Client: The target is the bacterial large ribosomal subunit protein uL18, with this sequence: MARRNDSEAARRRRHVRVRKHVSGTDTRPRLCVFRSLNHIYAQVIDDGLGRTLAAASTLDAEIKASSKDKKKKEEAELVGTLVAKRAQDKGVNQVVFDRGGYKYHGRVRALADAARKAGLRF

The starting design is a 66-residue minibinder: EPQGPEFQVIYFPYSPSYDLQEMIERVKKDAKEFLAALGKLKHLRMRFIDKNGNVIRALDFEKPPQ

Backbone model:
């Protein structure tokens, strides 16, 4: 019941105390995640400017080359590391994490943990 | 561009080493999953961006008919 967040009803399959939305700024941009069966996507967005500052996904050439034999969770770790590096190259060291309607678990958790290990605070 | 629960944008770093048509087919499959799984999502835009941030290609997807 705790802290949570959320939001609109429609995401009950993802359970629901989901925050309506998380907003980022230029000093604490939003790290958001989209997950499909085969891929995971991460973005760091300044919602005030409407700009994506950094992005990475399993479709990225750097990750595709490194992930050819890896499991989905390991791929998510690579995506988290890469998006964090790209964000830091733009001067972003702190974000607000927006897991969308996904549980903090599995590939989403793996991505977030890797981004923290690579230097993003959240 | 403003994003919210009904309209979201996903950006893909693109490189000339990619087969763009192959990537388009992969993201089409993922877009269908996102639209089906995220119940408030009605419109999804996917943008391929180069290393300088320029948009190389943009795709728009709408929630499929019921």
């Amino acid at each position: 019941m705790a802290r949570r967040n959320d939001s609109e009803a429609a995401r009950r399959r993802r359970h629901v105390r989901v925050r309506k939305h998380v907003s980022g700024t230029d000093t604490r941009p939003r790290l958001c995640v989209f997950r499909s069966l085969n891929h995971i996507y991460a973005q760091v967005i300044d919602d005030g400017l409407g700009r994506t500052l950094a992005a990475a996904s399993t479709l990225d050439a750097e990750i595709k080359a490194s992930s050819k034999d890896k499991k989905k969770k390991e791929e998510a770790e690579l995506v988290g590391t890469l998006v964090a590096k790209r964000a830091q190259d733009k001067g972003v060291n702190q974000v607000v994490f927006d897991r969308g309607g996904y549980k903090y678990h599995g590939r989403v958790r793996a991505l977030a943990d890797a981004a923290r290990k690579a230097g993003l605070r959240f | 561009e403003p994003q919210g629960p009904e309209f979201q944008v996903i950006y893909f770093p693109y490189s000339p080493s990619y087969d763009l048509q192959e990537m388009i087919e992969r993201v089409k499959k993922d877009a269908k999953e996102f639209l089906a799984a995220l119940g408030k999502l009605k419109h999804l835009r996917m943008r391929f961006i180069d290393k300088n941030g320029n948009v190389i290609r943009a795709l728009d997807f709408e929630k499929p008919p019921q």

How does it sit on the target?

Consultant: It has no reliable placement, so no starting contacts can be named. All structures and binding outcomes here are computed predictions, not measurements. Each variant is compared with the baseline, meaning the best design so far.

Client: Does F34Q, in the binder's first helix, reduce its affinity for the target?

Consultant: Yes, predicted affinity drops. A polar amide replaces an aromatic ring, but neither version settles into a dependable pose, so contacts cannot explain the drop. The start remains the baseline.

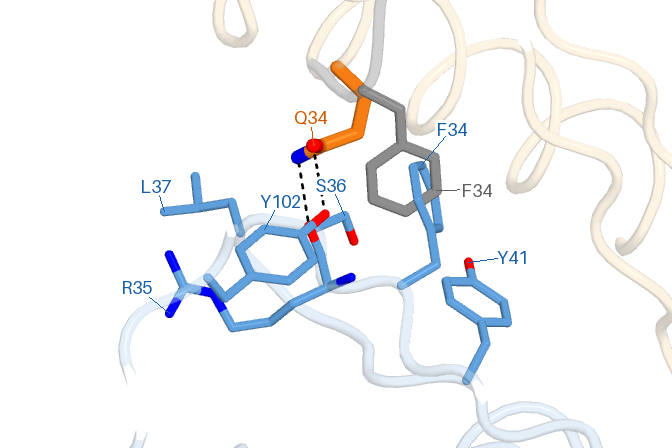
Binder change F34Q, with the old side chain gray, the new one orange, and target residues F34, R35, S36, L37, Y41 and Y102 blue. Here and below, any dashes link polar atoms that lie close in one sampled model; the discussion ignores those that don't recur across predictions.

Client: What happens to affinity when A36P is introduced into the same helix?

Consultant: Predicted affinity falls, so the binder keeps A36. Again there is no trustworthy pose to inspect. Proline lacks the backbone hydrogen a helix needs for its hydrogen bonds, so the cost may lie in the binder's own fold.

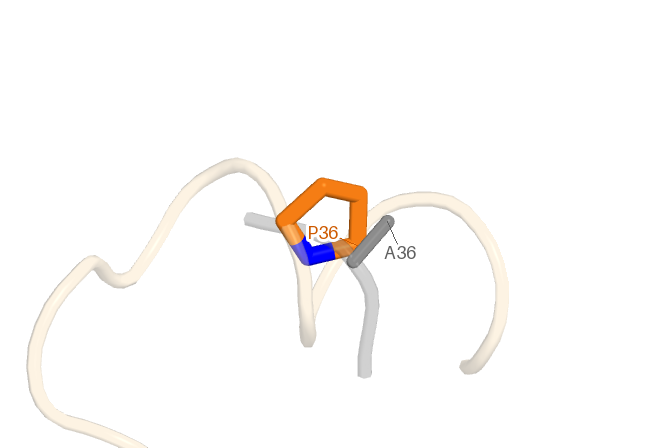
Binder change A36P, with no target residue near enough to be drawn.

Client: Do I10E in the first strand and D30T in the first helix together weaken or strengthen the binder's grip?

Consultant: They weaken the modelled grip, and neither is kept. One puts a charge in place of a hydrophobic side chain, and the other removes a charge. The placement stays uncertain, and the blame cannot be divided between them.

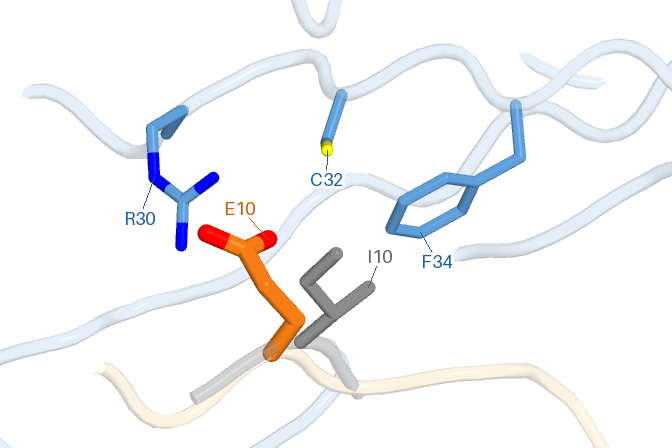
Binder change I10E, with the old binder laid onto the new pose, beside target R30, C32 and F34.

Client: Pick the word for the F34I variant's binding: stronger or weaker?

Consultant: Stronger, by prediction, and this becomes the baseline. The binder now takes a well-defined position, with its I34 resting against the target's F34 and Y41. Since glutamine did worse than phenylalanine here and isoleucine does better, this aromatic patch seems to suit a compact hydrophobic side chain.

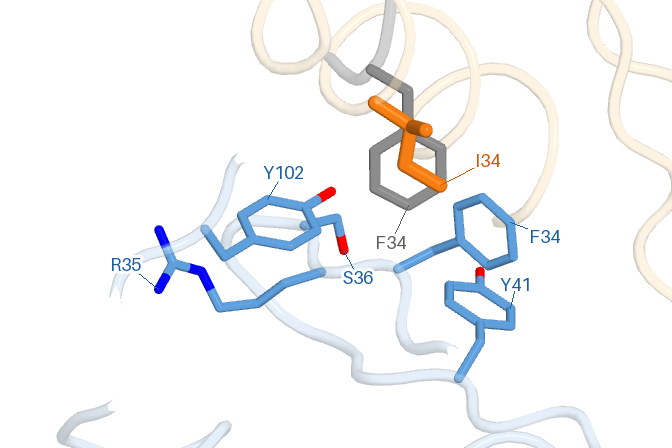
Binder change F34I among target residues F34, R35, S36, Y41 and Y102.

Client: What's I10K likely to do to binding?

Consultant: Likely diminish it greatly. In the baseline, binder I10 lies against those same target rings, F34 and Y41. With lysine there, the complex no longer has a credible arrangement, plausibly because a charge is costly to bury on that surface. I10 stays.

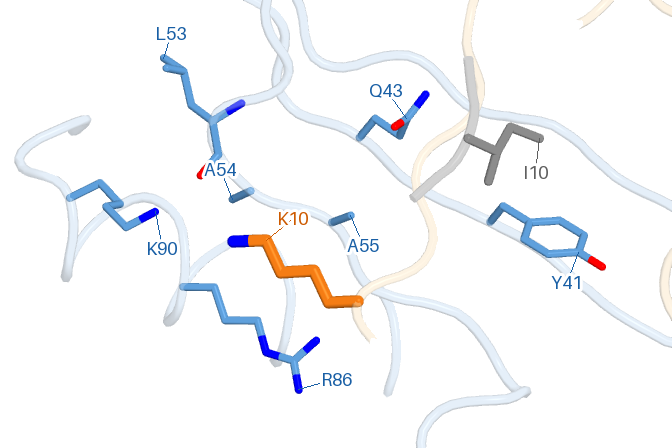
Binder change I10K, laid onto the earlier design's pose, with target Y41, Q43, L53, A54, A55, R86 and K90.

Client: Is binding lost with Y11H in the first strand and Y18K in the loop after it?

Consultant: No, there is a large predicted gain, and both changes enter the baseline. Binder H11 does what the tyrosine did, making a backbone hydrogen bond to target Q43 and touching T52. Binder Y18 lay against target D60 and A61 and bonded to the A61 backbone, whereas K18 finds no lasting partner.

Elsewhere, binder M46 gains contact with target Y41, while binder V9 loses its backbone bond to target Q43. These contacts do not account for so large a gain, and neither change can be credited alone.

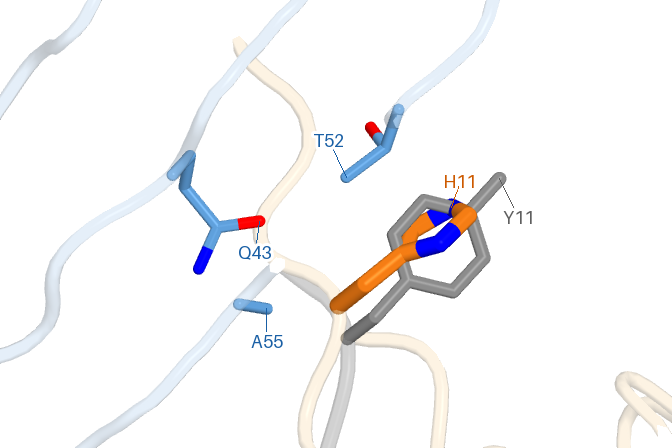
Binder change Y11H beside target Q43, T52 and A55.

Client: Does L38E, in the loop after the first helix, reduce the binder's affinity?

Consultant: Yes, it sharply reduces computed affinity. Binder L38 nestles against target F34, G101 and Y102. Glutamate keeps only Y102, to which it adds a hydrogen bond, and binder E33 picks up contact with target L37. Those additions apparently cannot replace leucine's nonpolar coverage, so L38 is retained.

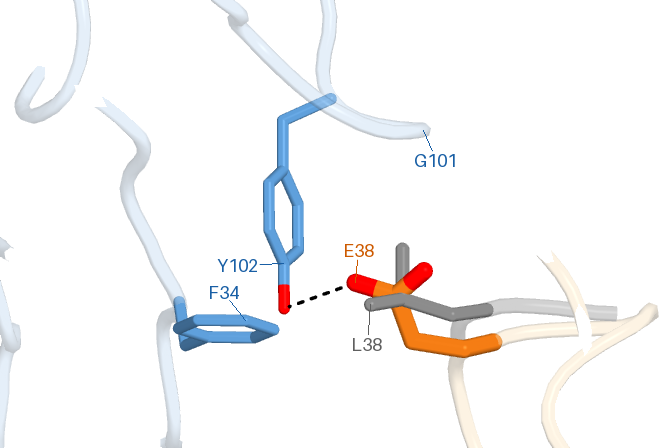
Binder change L38E beside target F34, G101 and Y102.

Client: What happens to affinity when R26F goes into the first helix?

Consultant: Predicted affinity falls steeply, and R26 stays. Binder R26 sits near target K64, so removing its positive charge might look helpful. But phenylalanine makes no stable contact, and binder K18 now approaches K64 instead. Binder P13 also leaves target A55, and binder M46 leaves target Y41. The repulsion seems merely to move while packing is lost.

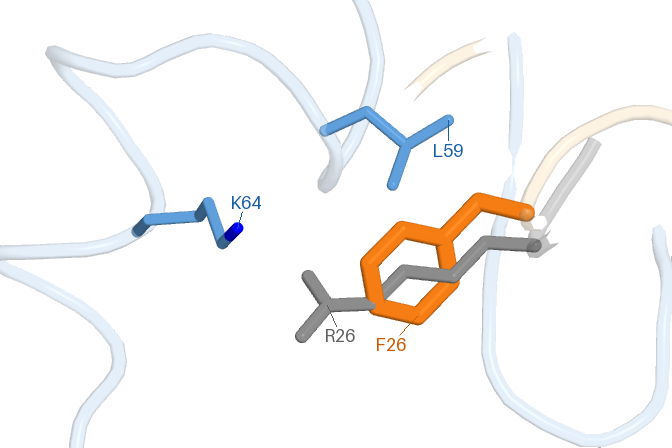
Binder change R26F near target L59 and K64.

Client: Does K18Q weaken or strengthen the binder's grip?

Consultant: It strengthens the predicted grip and joins the baseline. Where lysine had no consistent contact, binder Q18 hydrogen-bonds to the backbone of target L59 and leans on A61. A neutral amide probably suits this spot because it can engage the exposed backbone without bringing positive charge toward target K64.

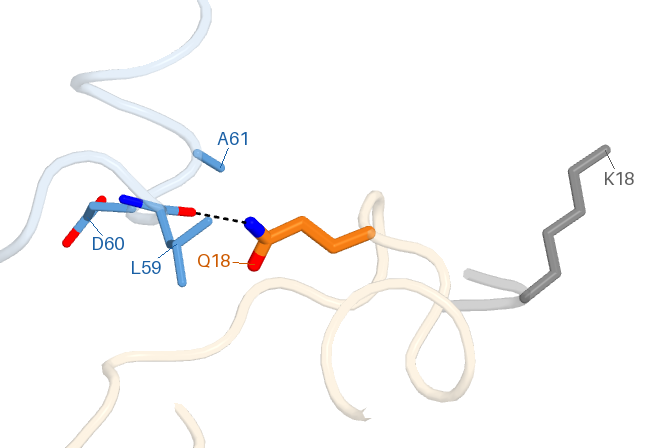
Binder change K18Q, with the old binder laid onto the new pose, beside target L59, D60 and A61.

Client: Which word fits the I10Q variant's binding: stronger or weaker?

Consultant: Much weaker, as modelled, so I10 remains. Glutamine touches target F34, Y41 and Q43 just as isoleucine does, and adds a hydrogen bond to the backbone of target A42. Binder V9 regains its bond to Q43 and binder L44 reaches target F34, although binder M23 leaves target L59. The likely problem is a polar group set against aromatic rings, a cost that extra contacts need not repay.

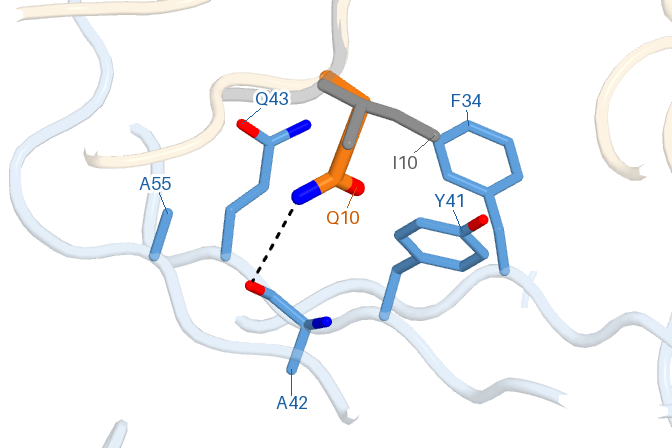
Binder change I10Q among target F34, Y41, A42, Q43 and A55.

Client: What's the loop change S17P likely to do to binding?

Consultant: Likely diminish it. Binder S17 only grazes target A61. Proline loses even that, and binder M23 comes away from target L59. The direct loss is small, so proline may act by restricting the shape of the loop leading into the helix. The baseline keeps serine.

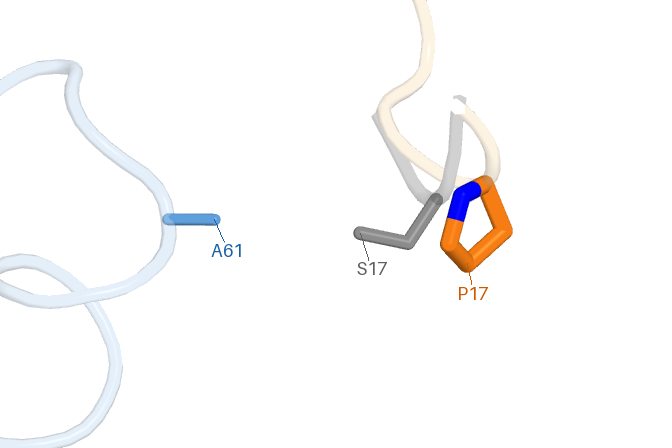
Binder change S17P near target A61.

Client: Is binding lost with D30P?

Consultant: Yes, predicted binding declines severely. From the helix, binder D30 hydrogen-bonds to target S36 and Y41 and fits against both, as well as H39. Proline merely brushes these residues. Binder I34 gains contact with target S36, but binder Q18 lets go of target L59 and A61, and binder M23 loses L59 too. Missing hydrogen bonds and a distorted helix could both contribute. D30 stays.

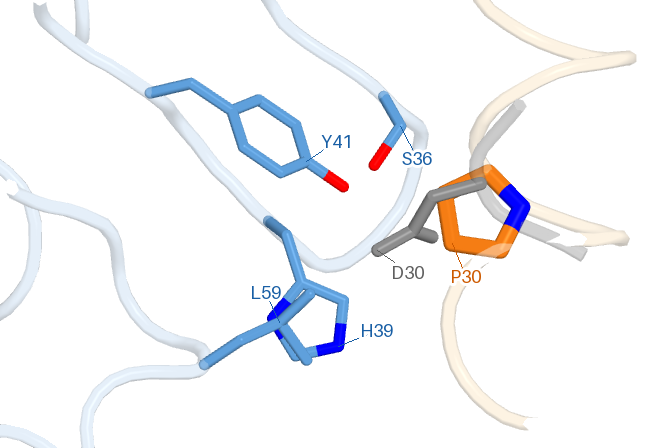
Binder change D30P with target S36, H39, Y41 and L59.

Client: Does I10T reduce the binder's affinity?

Consultant: Yes, computed affinity drops a long way, and the change is discarded. Threonine still meets target F34, Y41 and Q43. Binder V9 bonds to Q43 and binder L44 touches target F34, but binder P13 and M23 lose target A55 and L59, respectively. Threonine branches like isoleucine, yet it is smaller and carries a hydroxyl, which probably sits poorly against the rings.

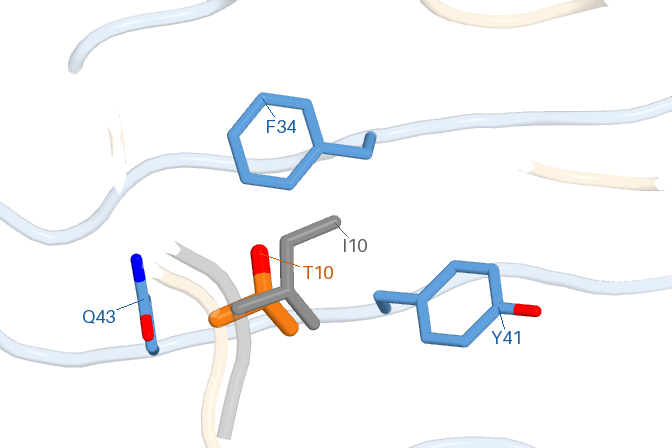
Binder change I10T beside target F34, Y41 and Q43.

Client: What happens to affinity when Q18V is introduced?

Consultant: It falls in the prediction, so Q18 is kept. Valine's side chain cannot reproduce the hydrogen bond to the backbone of target L59, and the contact with target A61 goes too. Taken with the lysine result, this suggests that glutamine offers a useful combination of reach and neutral hydrogen bonding.

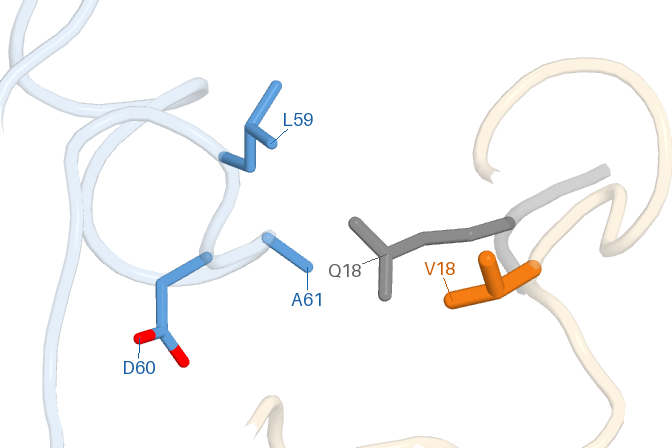
Binder change Q18V near target L59, D60 and A61.

Client: Would F12V, in the first strand, weaken or strengthen the grip?

Consultant: It is predicted to strengthen it, and this variant becomes the baseline. Binder F12 touched target L59, while the smaller V12 touches both Y41 and L59. Binder V9 recovers its backbone bond to target Q43 and binder P13 gains target A56, though binder I10 loses its contact with Q43. Valine favors strand geometry, and its smaller bulk may let the strand seat better.

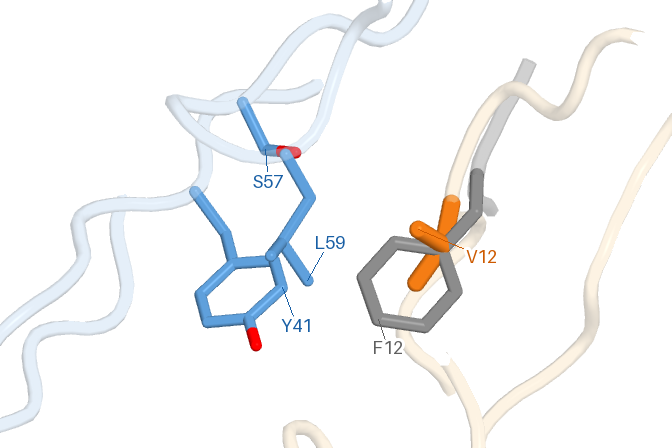
Binder change F12V beside target Y41, S57 and L59.

Client: Stronger or weaker: which describes binding for the H11D variant?

Consultant: Neither; the predictions are about equal, and H11 stays. Aspartate preserves the backbone bond to target Q43 and the contact with T52, adding a hydrogen bond to T52 without evident benefit. Tyrosine, histidine and aspartate all make that backbone bond, which suggests the main chain does much of this position's work.

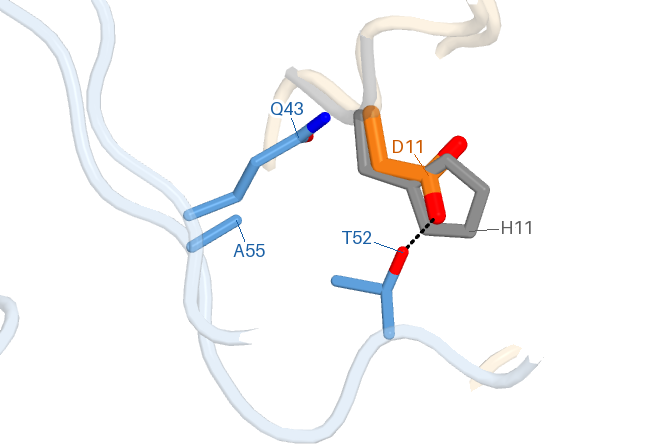
Binder change H11D beside target Q43, T52 and A55.

Client: What's I10V likely to do to binding?

Consultant: Likely nothing, so the baseline keeps I10. Valine covers target F34 and Y41 as isoleucine does. It has nearly the shape of threonine, which fared far worse, albeit on an earlier baseline. That contrast points to polarity, more than size, as threonine's problem.

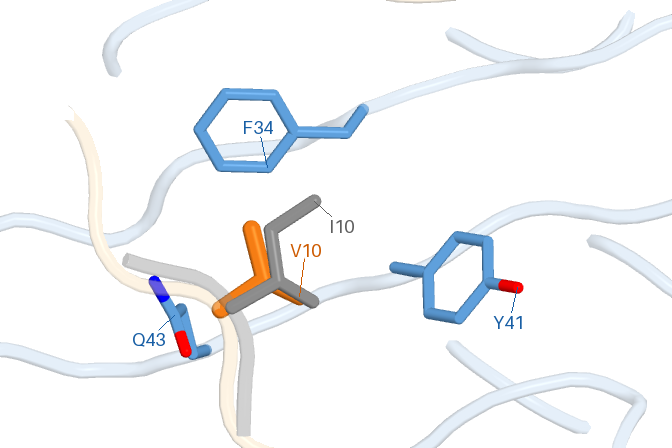
Binder change I10V beside target F34, Y41 and Q43.

Client: Is binding lost with Q3P, near the binder's N-terminus?

Consultant: No, it is preserved at about the same predicted level. Binder Q3 sits in a loop and only skims target I45, and proline has no persistent contact. So marginal a contact seems dispensable. With no clear gain, the change is not carried forward.

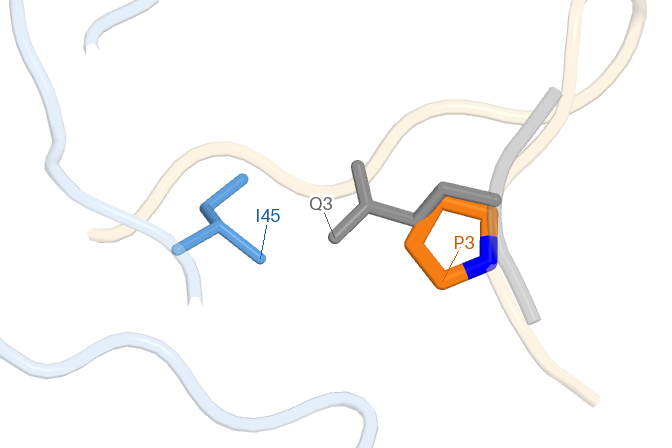
Binder change Q3P near target I45.

Client: Does V12Y reduce the binder's affinity?

Consultant: Yes, modelled affinity is greatly reduced, and V12 stays. Tyrosine still contacts target Y41 and L59 and even hydrogen-bonds to Y41, but binder P13 loses target A56. Both phenylalanine and tyrosine trail valine and lack that neighboring contact, so a bulky ring may keep the end of the strand from settling.

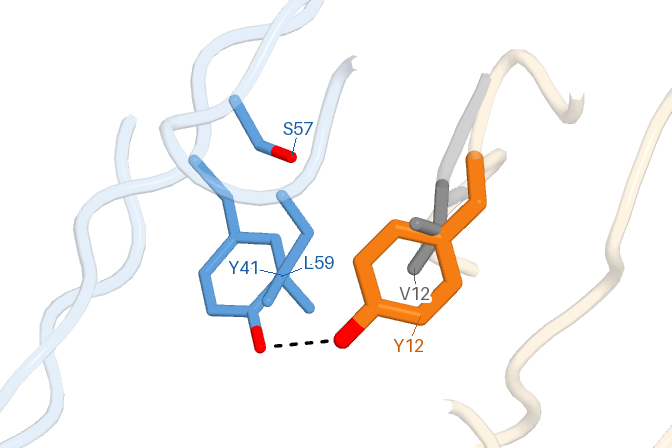
Binder change V12Y beside target Y41, S57 and L59.

Client: Which design is best overall?

Consultant: The one carrying Y11H, F12V, Y18Q and F34I relative to the start, with position 18 having passed through lysine. It is predicted to bind far better than the starting design, and its interface is modelled with confidence. Its sequence is: EPQGPEFQVIHVPYSPSQDLQEMIERVKKDAKEILAALGKLKHLRMRFIDKNGNVIRALDFEKPPQ

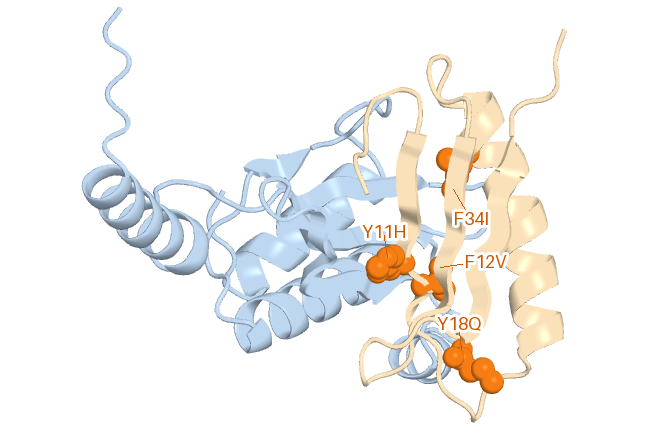
The whole final complex, with the target pale blue, the binder pale orange, and side chains that differ from the start as orange spheres.

Client: What does this target want from a binder?

Consultant: The predictions favor aliphatic side chains over the target's aromatic patch. Binder positions 10 and 34 both meet target F34 and Y41, with isoleucine or valine suiting 10 and isoleucine suiting 34. Leucine at 38 extends that cover to target G101 and Y102.

They also favor a binder strand held to target Q43 by backbone bonds from positions 9 and 11. Histidine and aspartate serve about equally at 11. Position 12 does best with a small valine against target Y41 and L59, followed by binder P13 on target A55 and A56.

Polar side chains are favored where they have specific partners: binder D30 with target S36 and Y41, and binder Q18 with the backbone of target L59. Binder R26, which rests on L59 in the final model, is preferred to phenylalanine despite lying near target K64.

The predictions argue against polar or charged residues at binder positions 10, 34 and 38, aromatic rings at 12 and 34, and proline at 17, 30 or 36. An added hydrogen bond is a poor guide by itself: I10Q, L38E and V12Y each gain one, and each is predicted to bind far worse.